The target is an N-acetylglutamate synthase-like GNAT family acetyltransferase from Actinomycetes.

Target sequence: MGERLVLRRAAGTDVPAIQALVRAAYAPYVERIGREPAPMHADYPSAVLAGNAIVAQHEARIVGVLVCEPINGSLHIENVAVHPDAQGLGVGSALLAHAETLAVSLRLPEIRLYTNARMTENLAYYPRRGFTEVDRRVEDGFDRVFFVRRVEGPQ

Starting nanobody, numbered sequentially: QVQLQESGGGLVQPGGSLRLSCAASGFTFSDRIMSWVRQAPGEGREWVSSISRSGDTTYYADSVKGRFTIARDNVKNTLYLLMDSLKSDDTAVYYCARARPNGNYGSWGQGTQVTVSS

Predicted starting complex, target first:
Amino acid sequence: MGERLVLRRAAGTDVPAIQALVRAAYAPYVERIGREPAPMHADYPSAVLAGNAIVAQHEARIVGVLVCEPINGSLHIENVAVHPDAQGLGVGSALLAHAETLAVSLRLPEIRLYTNARMTENLAYYPRRGFTEVDRRVEDGFDRVFFVRRVEGPQ
Amino acid sequence: QVQLQESGGGLVQPGGSLRLSCAASGFTFSDRIMSWVRQAPGEGREWVSSISRSGDTTYYADSVKGRFTIARDNVKNTLYLLMDSLKSDDTAVYYCARARPNGNYGSWGQGTQVTVSS
Repeated sequence: MGERLVLRRAAGTDVPAIQALVRAAYAPYVERIGREPAPMHADYPSAVLAGNAIVAQHEARIVGVLVCEPINGSLHIENVAVHPDAQGLGVGSALLAHAETLAVSLRLPEIRLYTNARMTENLAYYPRRGFTEVDRRVEDGFDRVFFVRRVEGPQ
Repeated sequence: QVQLQESGGGLVQPGGSLRLSCAASGFTFSDRIMSWVRQAPGEGREWVSSISRSGDTTYYADSVKGRFTIARDNVKNTLYLLMDSLKSDDTAVYYCARARPNGNYGSWGQGTQVTVSS
């Protein structure tokens, strides 16, 4: 029996699957960027302990993760990763929709994120999702592009 | 100003034990998730263990599970790493870090060297 996509807060037992998912999702970009992107080294156990990690589950497998945190009056998406084998299932869209719902519930007026300039797919993707580029700069040796999306009030 | 000061490292034979300490000041220690991270020569930093604010929930990297124990004393503002059954692969500089909910670290200590050699 097929299962629908389920979004839920990550539990400690999800940590190995989250780490594997992130490595799979970012591995194709290592050569393009010249080193492992920062999300491949993040402390996902701490994100789970803080309650800031959401997983997307499909057919009992973790196929996506969202890590986000309120910072200075905005919701910051620190990572959105989708397993390469789960593309075409709407996982990324579901995770971003969840982030918007969270921002509304926290009364945060905007969502912020950045991506590496060499992840050119993301540079096209986020504007289609209503994000506006607001800055580009080098941080920690990464060429980063910063995006903001305004969050509408309750509808 | 935030300060994290690690101590307790040293030279030990394989199978030996060490207890690392990290004295914390300049922030409310009991409000922070804390982590141990290590860096072997020529390698990137590797997450080792994390502990919840209360100390009730702990996580370990597979490479150290069953051998290392993370603990905290919120009265003394001190983080600990009890290391048993040490192996040469555990040789590294060990850092105490304030974990961020985003999976990054807000601040680090200067580190303490652990060397496991016969």

All structures and binding changes here come from computer prediction rather than laboratory measurement.

Q: The starting nanobody has no reliable placement on the target, so its CDR3 residue Arg100 has no assignable partner. What does p.Arg100Tyr do?

A: The mutant ranks worse, and the starting design remains the parent. Its placement is also uncertain, so contacts cannot explain the difference.

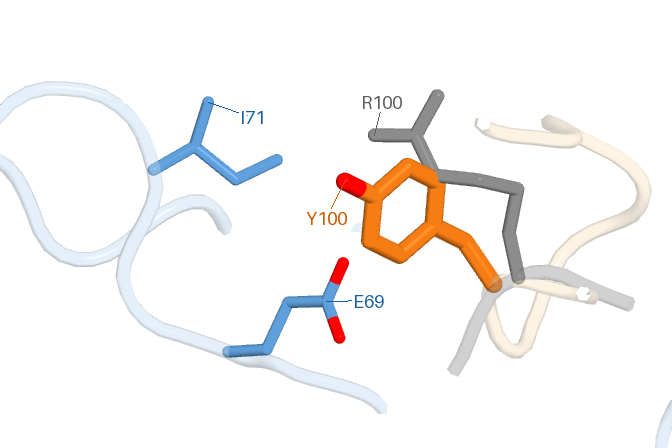
The p.Arg100Tyr site near target Glu69 and Ile71, with the old side chain gray, the new one orange and target residues blue. In every panel, a dashed line is a polar contact in that particular model; the text goes by what most predictions agree on, which may be fewer bonds.

Q: Binder Asn102 likewise has no defined contacts. How does p.Asn102Ala fare?

A: It ranks about the same and is not kept. The binding mode remains unresolved.

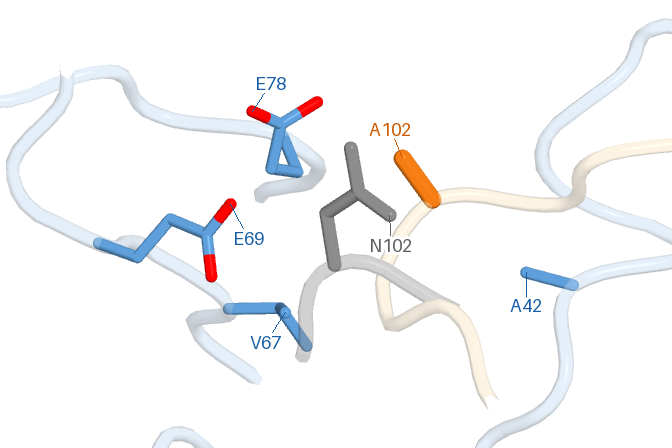
p.Asn102Ala with target Ala42, Val67, Glu69 and Glu78.

Q: In CDR2, Ser52 has no established partner either. What follows from p.Ser52Asp?

A: The modelled interface improves, and this mutant becomes the parent. The nanobody now adopts a definite position, with Asp52 against target Leu49. Leucine offers a carboxylate no charge partner, so this contact alone does not explain the gain.

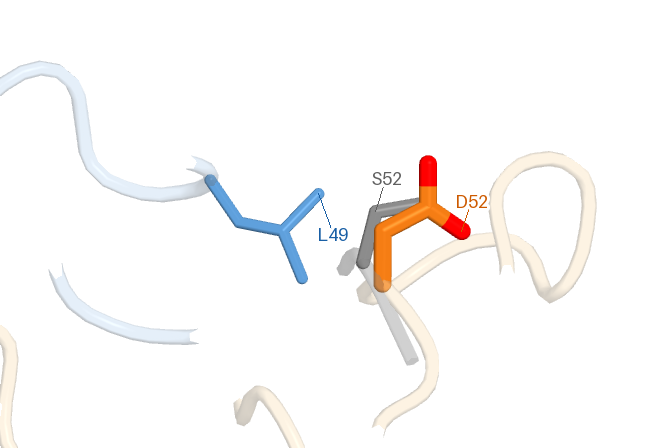
p.Ser52Asp beside target Leu49.

Q: The backbone of CDR3 Pro101 hydrogen-bonds to target Asn52. What happens with p.Pro101Phe?

A: The mutant comes out behind in the prediction. It can no longer be placed reliably, perhaps because the loop needs proline's rigidity or has no room for an aromatic ring.

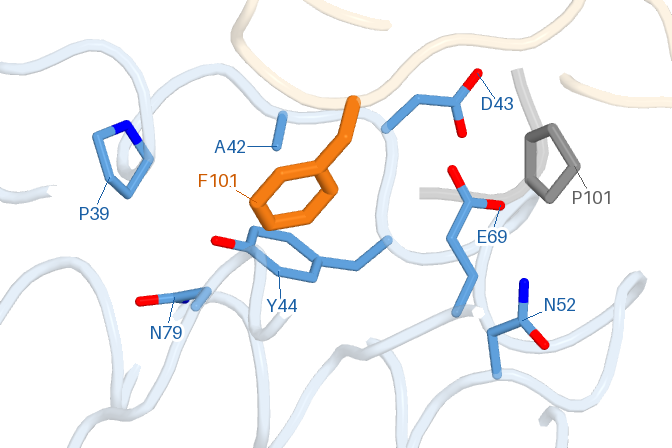
p.Pro101Phe laid onto the parent's pose, near target Asp43, Asn52 and Glu69.

Q: Binder Gly103 shares a backbone-to-backbone hydrogen bond with target Asp43. How does p.Gly103Ser compare?

A: The ranking is essentially unchanged, so glycine stays. Ser103 has no steady partner, and binder Thr57, Tyr59 and Tyr105 lose interactions with target Leu49, Gly12 and Asp43, respectively. A new backbone hydrogen bond between binder Trp47 and target His41 may offset these losses.

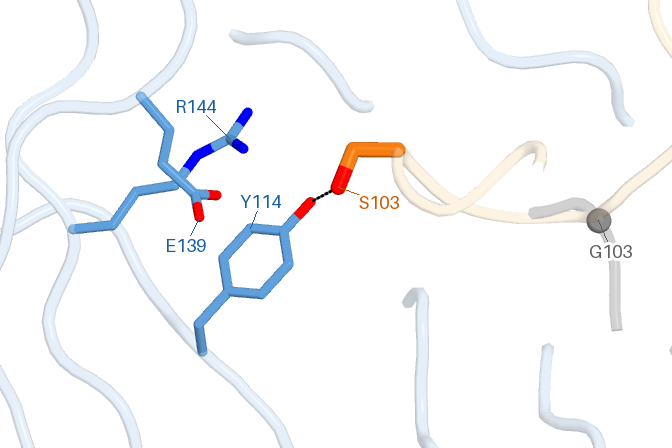
p.Gly103Ser with the parent laid onto the new pose, near target Tyr114, Glu139 and Arg144.

Q: In the current parent, Arg100 forms a salt bridge with Glu69 on a target strand. What is the effect of p.Arg100Gln?

A: It is expected to reduce affinity sharply. The model finds no dependable binding mode. Glutamine can hydrogen-bond but is neutral, which suggests that the positive charge matters.

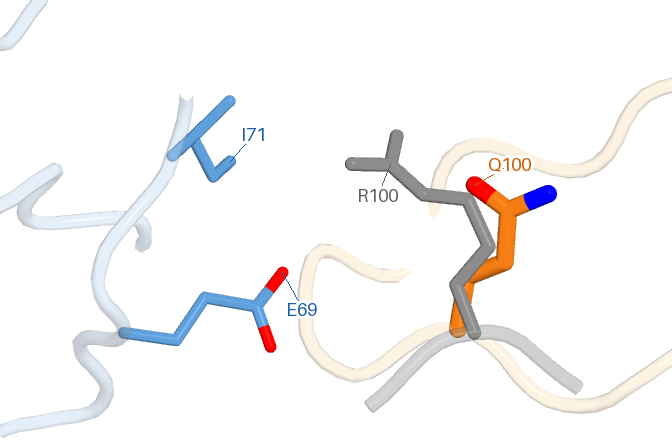
p.Arg100Gln with target Glu69 and Ile71.

Q: CDR1 Ile33 rests against Ser46, Leu49 and Ala50 of a target helix, while binder Arg100 pairs with target Glu69. What about p.Ile33Leu with p.Arg100Ala?

A: This pair ranks far worse, and its placement becomes uncertain. Alanine cannot make the salt bridge, and leucine's different branching may fit the helix poorly, but the two effects cannot be separated.

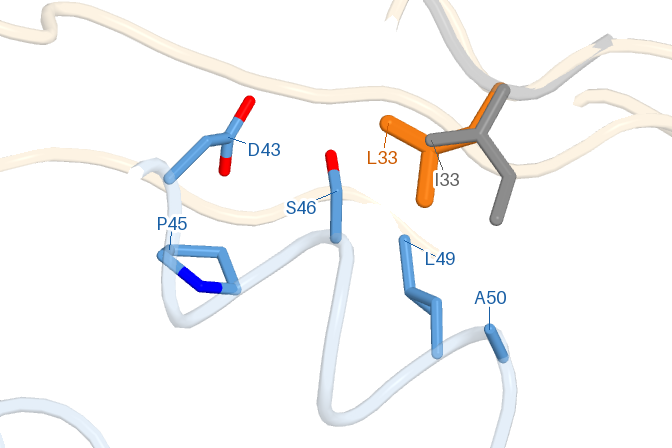
p.Ile33Leu laid onto the parent's pose, near target Ser46, Leu49 and Ala50.

Q: CDR1 Ser35 hydrogen-bonds to target Asp43 and Ser46. How does p.Ser35Arg fare?

A: The modelled interface deteriorates greatly, leaving no settled orientation. Although arginine could complement the aspartate's charge, it is probably too large for the space serine occupies.

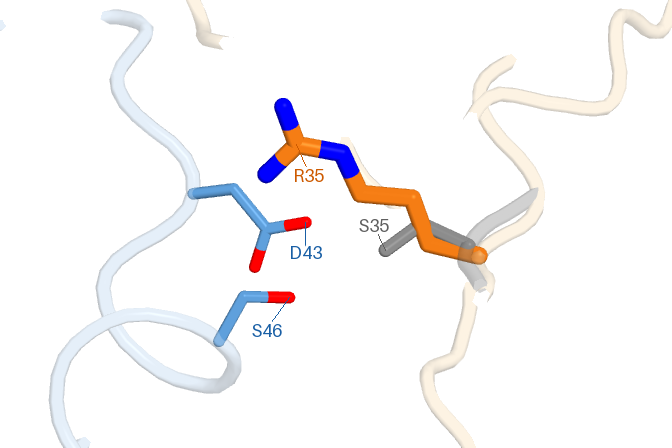
p.Ser35Arg laid onto the parent's pose, with target Asp43 and Ser46.

Q: CDR2 Tyr59 lies against target Gly12, Pro45 and Leu49. What does p.Tyr59Lys do?

A: The mutant comes out far behind in the prediction and lacks a reliable placement. A flexible, charged side chain is probably a poor replacement for a flat ring on this nonpolar patch.

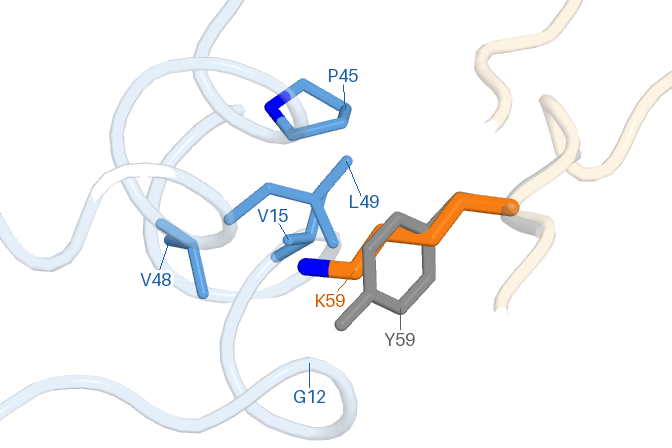
p.Tyr59Lys laid onto the parent's pose, near target Gly12, Pro45 and Leu49.

Q: With binder Tyr59 still covering that patch, what is the result of p.Tyr59Phe?

A: It ranks worse, though the drop is smaller than with lysine. The binding mode is again uncertain. Only the hydroxyl is removed, so it may contribute, but the parent's contacts do not show how.

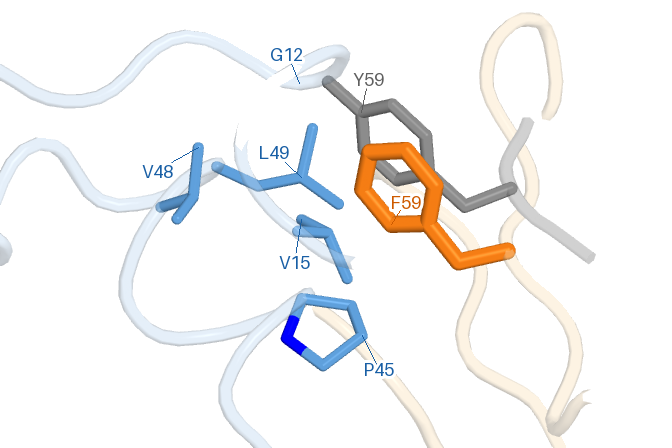
p.Tyr59Phe with target Gly12, Val15, Pro45, Val48 and Leu49.

Q: Binder Ile51 grazes target Leu49, and the backbone of binder Pro101 bonds to target Asn52. What happens when p.Ile51Asp accompanies p.Pro101Tyr?

A: A large loss of affinity is expected, and no clear arrangement emerges. Aspartate may disturb the nanobody's own hydrophobic packing, or tyrosine may distort CDR3. Either or both could be responsible.

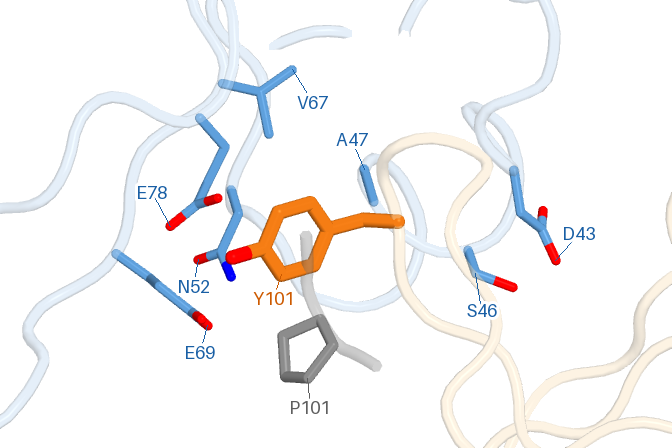
p.Pro101Tyr laid onto the parent's pose, near target Asn52, Val67, Glu69 and Glu78.

Q: Binder Thr57 contacts target Leu49, while CDR3 Tyr105 leans on target Asp43 and hydrogen-bonds to it. How does p.Thr57Ser with p.Tyr105Arg compare?

A: The mutant comes out ahead in the prediction, and both substitutions enter the parent. The nanobody shifts, so that Arg105 lies along target Ile71 and forms a salt bridge with Glu78, while Ser57 has no steady partner. Framework Glu46 and Trp47 engage target His41, and Trp47 also meets target Ala42. Binder Tyr59 leaves target Gly12, and binder Asn102 leaves target Glu78. Arginine's long stem and charged tip plausibly suit a nonpolar residue beside an acid, although this mutant isolates neither substitution.

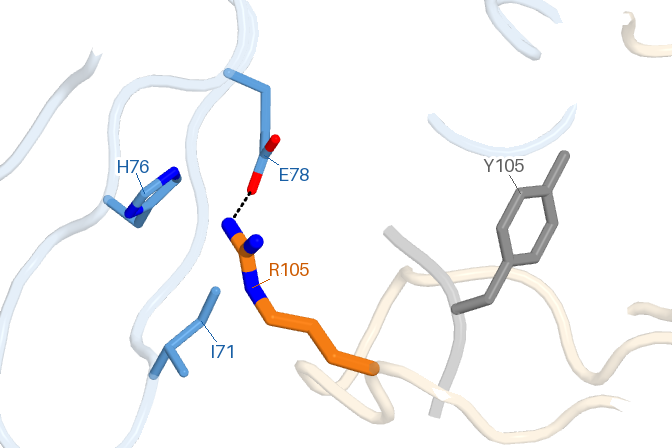
p.Tyr105Arg with the previous parent laid onto the new pose, near target Ile71, His76 and Glu78.

Q: Binder Ser50 hydrogen-bonds to target Asp43 and Ser46, both of which binder Ala99 lightly brushes. What follows from p.Ser50Ile with p.Ala99Tyr?

A: The mutant ranks far worse and cannot be positioned with confidence. Losing the serine hydroxyl, crowding a tight site, or both could account for this.

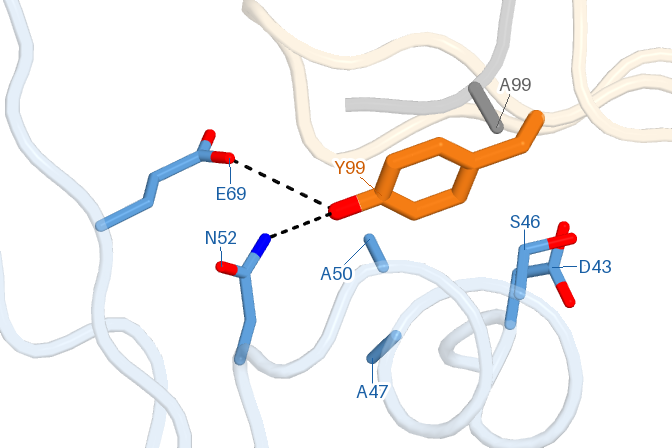
p.Ala99Tyr near target Asp43, Ser46, Ala47 and Ala50.

Q: Binder Tyr59 now covers target Val15, Pro45 and Leu49, and binder Arg105 engages target Ile71 and Glu78. What about p.Tyr59Leu with p.Arg105Gln?

A: The modelled interface deteriorates. In a shifted pose, Leu59 reaches target Gly12, Pro45 and Leu49, but Gln105 only skims target Asp140. The framework contacts with target His41 and Ala42 disappear. The missing salt bridge is a plausible cause, though losing the tyrosine ring may also count.

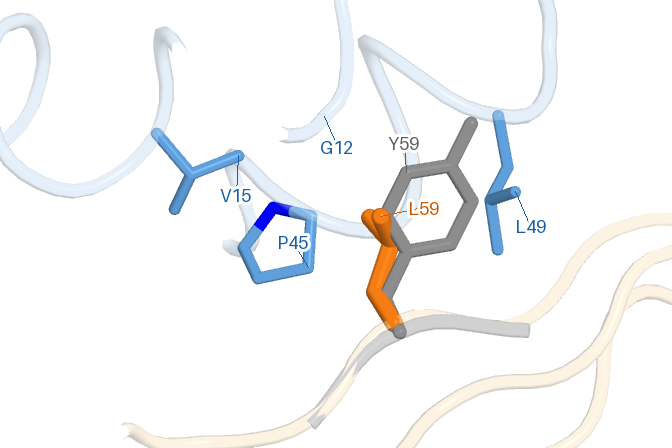
p.Tyr59Leu with the parent laid onto the new pose, near target Gly12, Val15, Pro45 and Leu49.

Q: Binder Ile33 sits against target Ser46, Leu49 and Ala50, while binder Arg53 only just reaches Leu49. How does p.Ile33Leu with p.Arg53Trp fare?

A: It falls far behind in the prediction, with no trustworthy placement. Both mutants containing Leu33 do badly, hinting that isoleucine's shape matters, but each carries another substitution that could explain the loss.

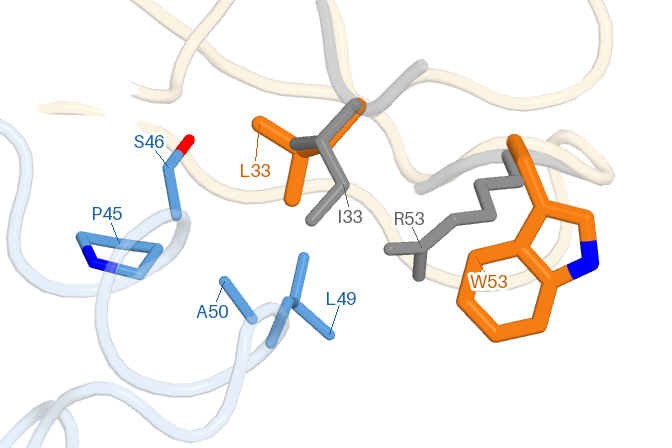
p.Ile33Leu and p.Arg53Trp laid onto the parent's pose, with target Pro45, Ser46, Leu49 and Ala50.

Q: Binder Arg100 now forms salt bridges with target Glu69 and Glu78. What does p.Arg100Asn do?

A: The substitution is expected to reduce affinity. Asn100 makes only a glancing contact with target Asp43. Short and neutral, it apparently cannot replace arginine opposite the glutamates.

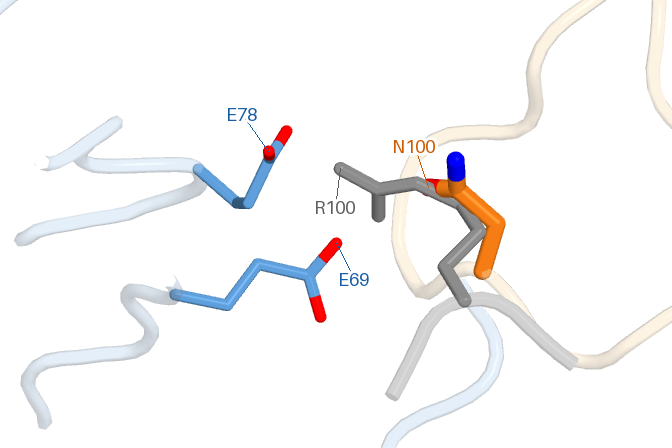
p.Arg100Asn with target Glu69 and Glu78.

Q: In this parent, Gly103 has only marginal contact with target Glu69. What is the effect of p.Gly103Leu?

A: The mutant ranks better and becomes the parent. Leu103 itself merely brushes target His41 and Asp43. However, binder Asn102 and Arg105 settle against target Glu78, and Asn102 hydrogen-bonds to target Tyr114. Binder Ser35 loses its hydrogen bond to target Asp43, and binder Arg100 its bridge to Glu78. The benefit may be indirect, with leucine's bulk shaping the loop in a way that serine, tried in an earlier parent, does not.

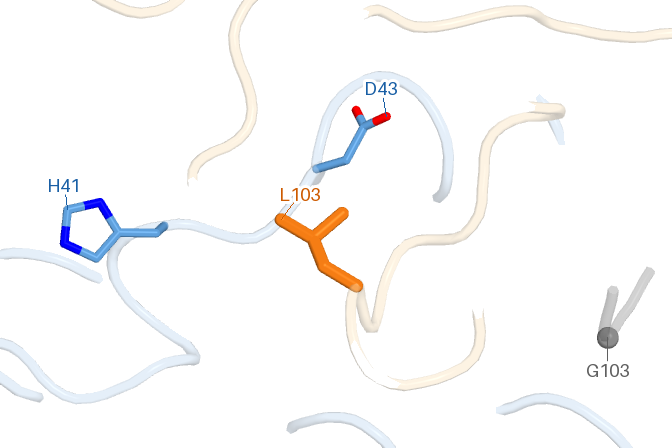
p.Gly103Leu with the previous parent laid onto the new pose, near target His41 and Asp43.

Q: CDR3 Asn104 hydrogen-bonds to target Tyr114. How does p.Asn104Tyr compare?

A: It is expected to enhance affinity and is kept. Tyr104 trades that bond for packing against target Asp140 and Phe142. Binder Pro101 gains contact with target Glu78, and binder Leu103 with target Ala42. Meanwhile, binder Ile33, Tyr59 and Pro101 lose interactions with target Ser46, Val15 and Asp43, respectively. The broad aromatic surface meeting Phe142 probably helps outweigh these losses.

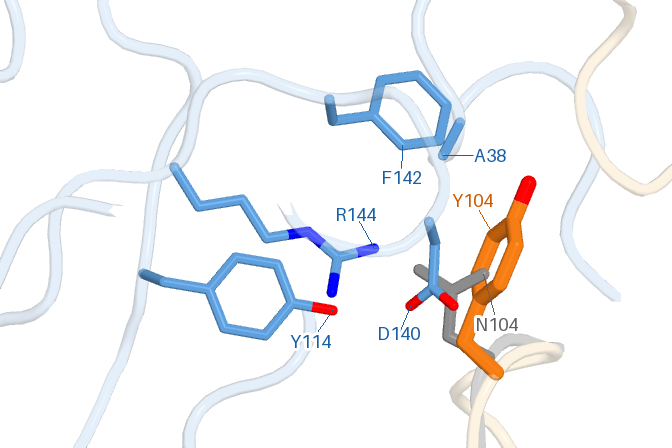
p.Asn104Tyr near target Tyr114, Asp140, Phe142 and Arg144.

The best design overall carries p.Ser52Asp, p.Thr57Ser, p.Gly103Leu, p.Asn104Tyr and p.Tyr105Arg. It ranks far better than the start, and its interface is predicted with confidence.

Final sequence: QVQLQESGGGLVQPGGSLRLSCAASGFTFSDRIMSWVRQAPGEGREWVSSIDRSGDSTYYADSVKGRFTIARDNVKNTLYLLMDSLKSDDTAVYYCARARPNLYRGSWGQGTQVTVSS

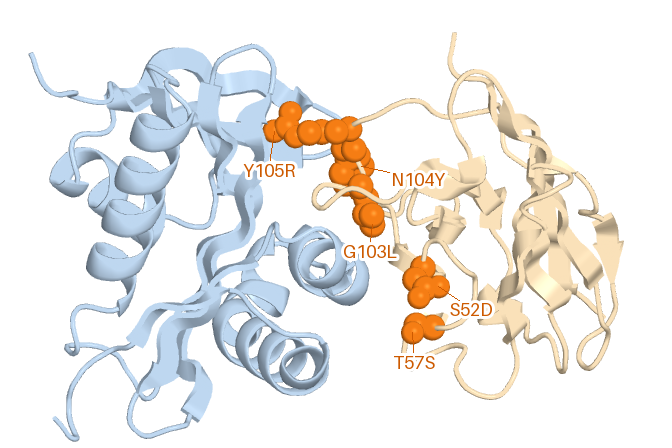
The whole final complex, with the target pale blue, the binder pale orange and side chains that differ from the start as orange spheres.

Against this target, the predictions favor a CDR3 that brings long, positive side chains to the acidic strands: binder Arg100 for target Glu69, and binder Arg105 for target Glu78, Ile71 and His76. Between these, they favor proline at 101 against target Val67 and Glu78, leucine at 103 beside target Ala42, and an aromatic ring at 104 against target Phe142. Binder Asn102 adds hydrogen bonds to target Glu78 and Tyr114.

Around target Pro45, Leu49 and Ala50, the predictions favor keeping the nonpolar surfaces of binder Ile33 and Tyr59. Binder Asp52 is also preferred, for less clear reasons. Small hydroxyl side chains at binder positions 35 and 50 appear to suit target Asp43 and Ser46, while framework Glu46 and Trp47 support the interface around target His41.

The predictions disfavor neutral replacements for binder Arg100, aromatic rings at 101, bulky residues facing target Asp43 and Ser46, and replacing binder Tyr59, even with phenylalanine.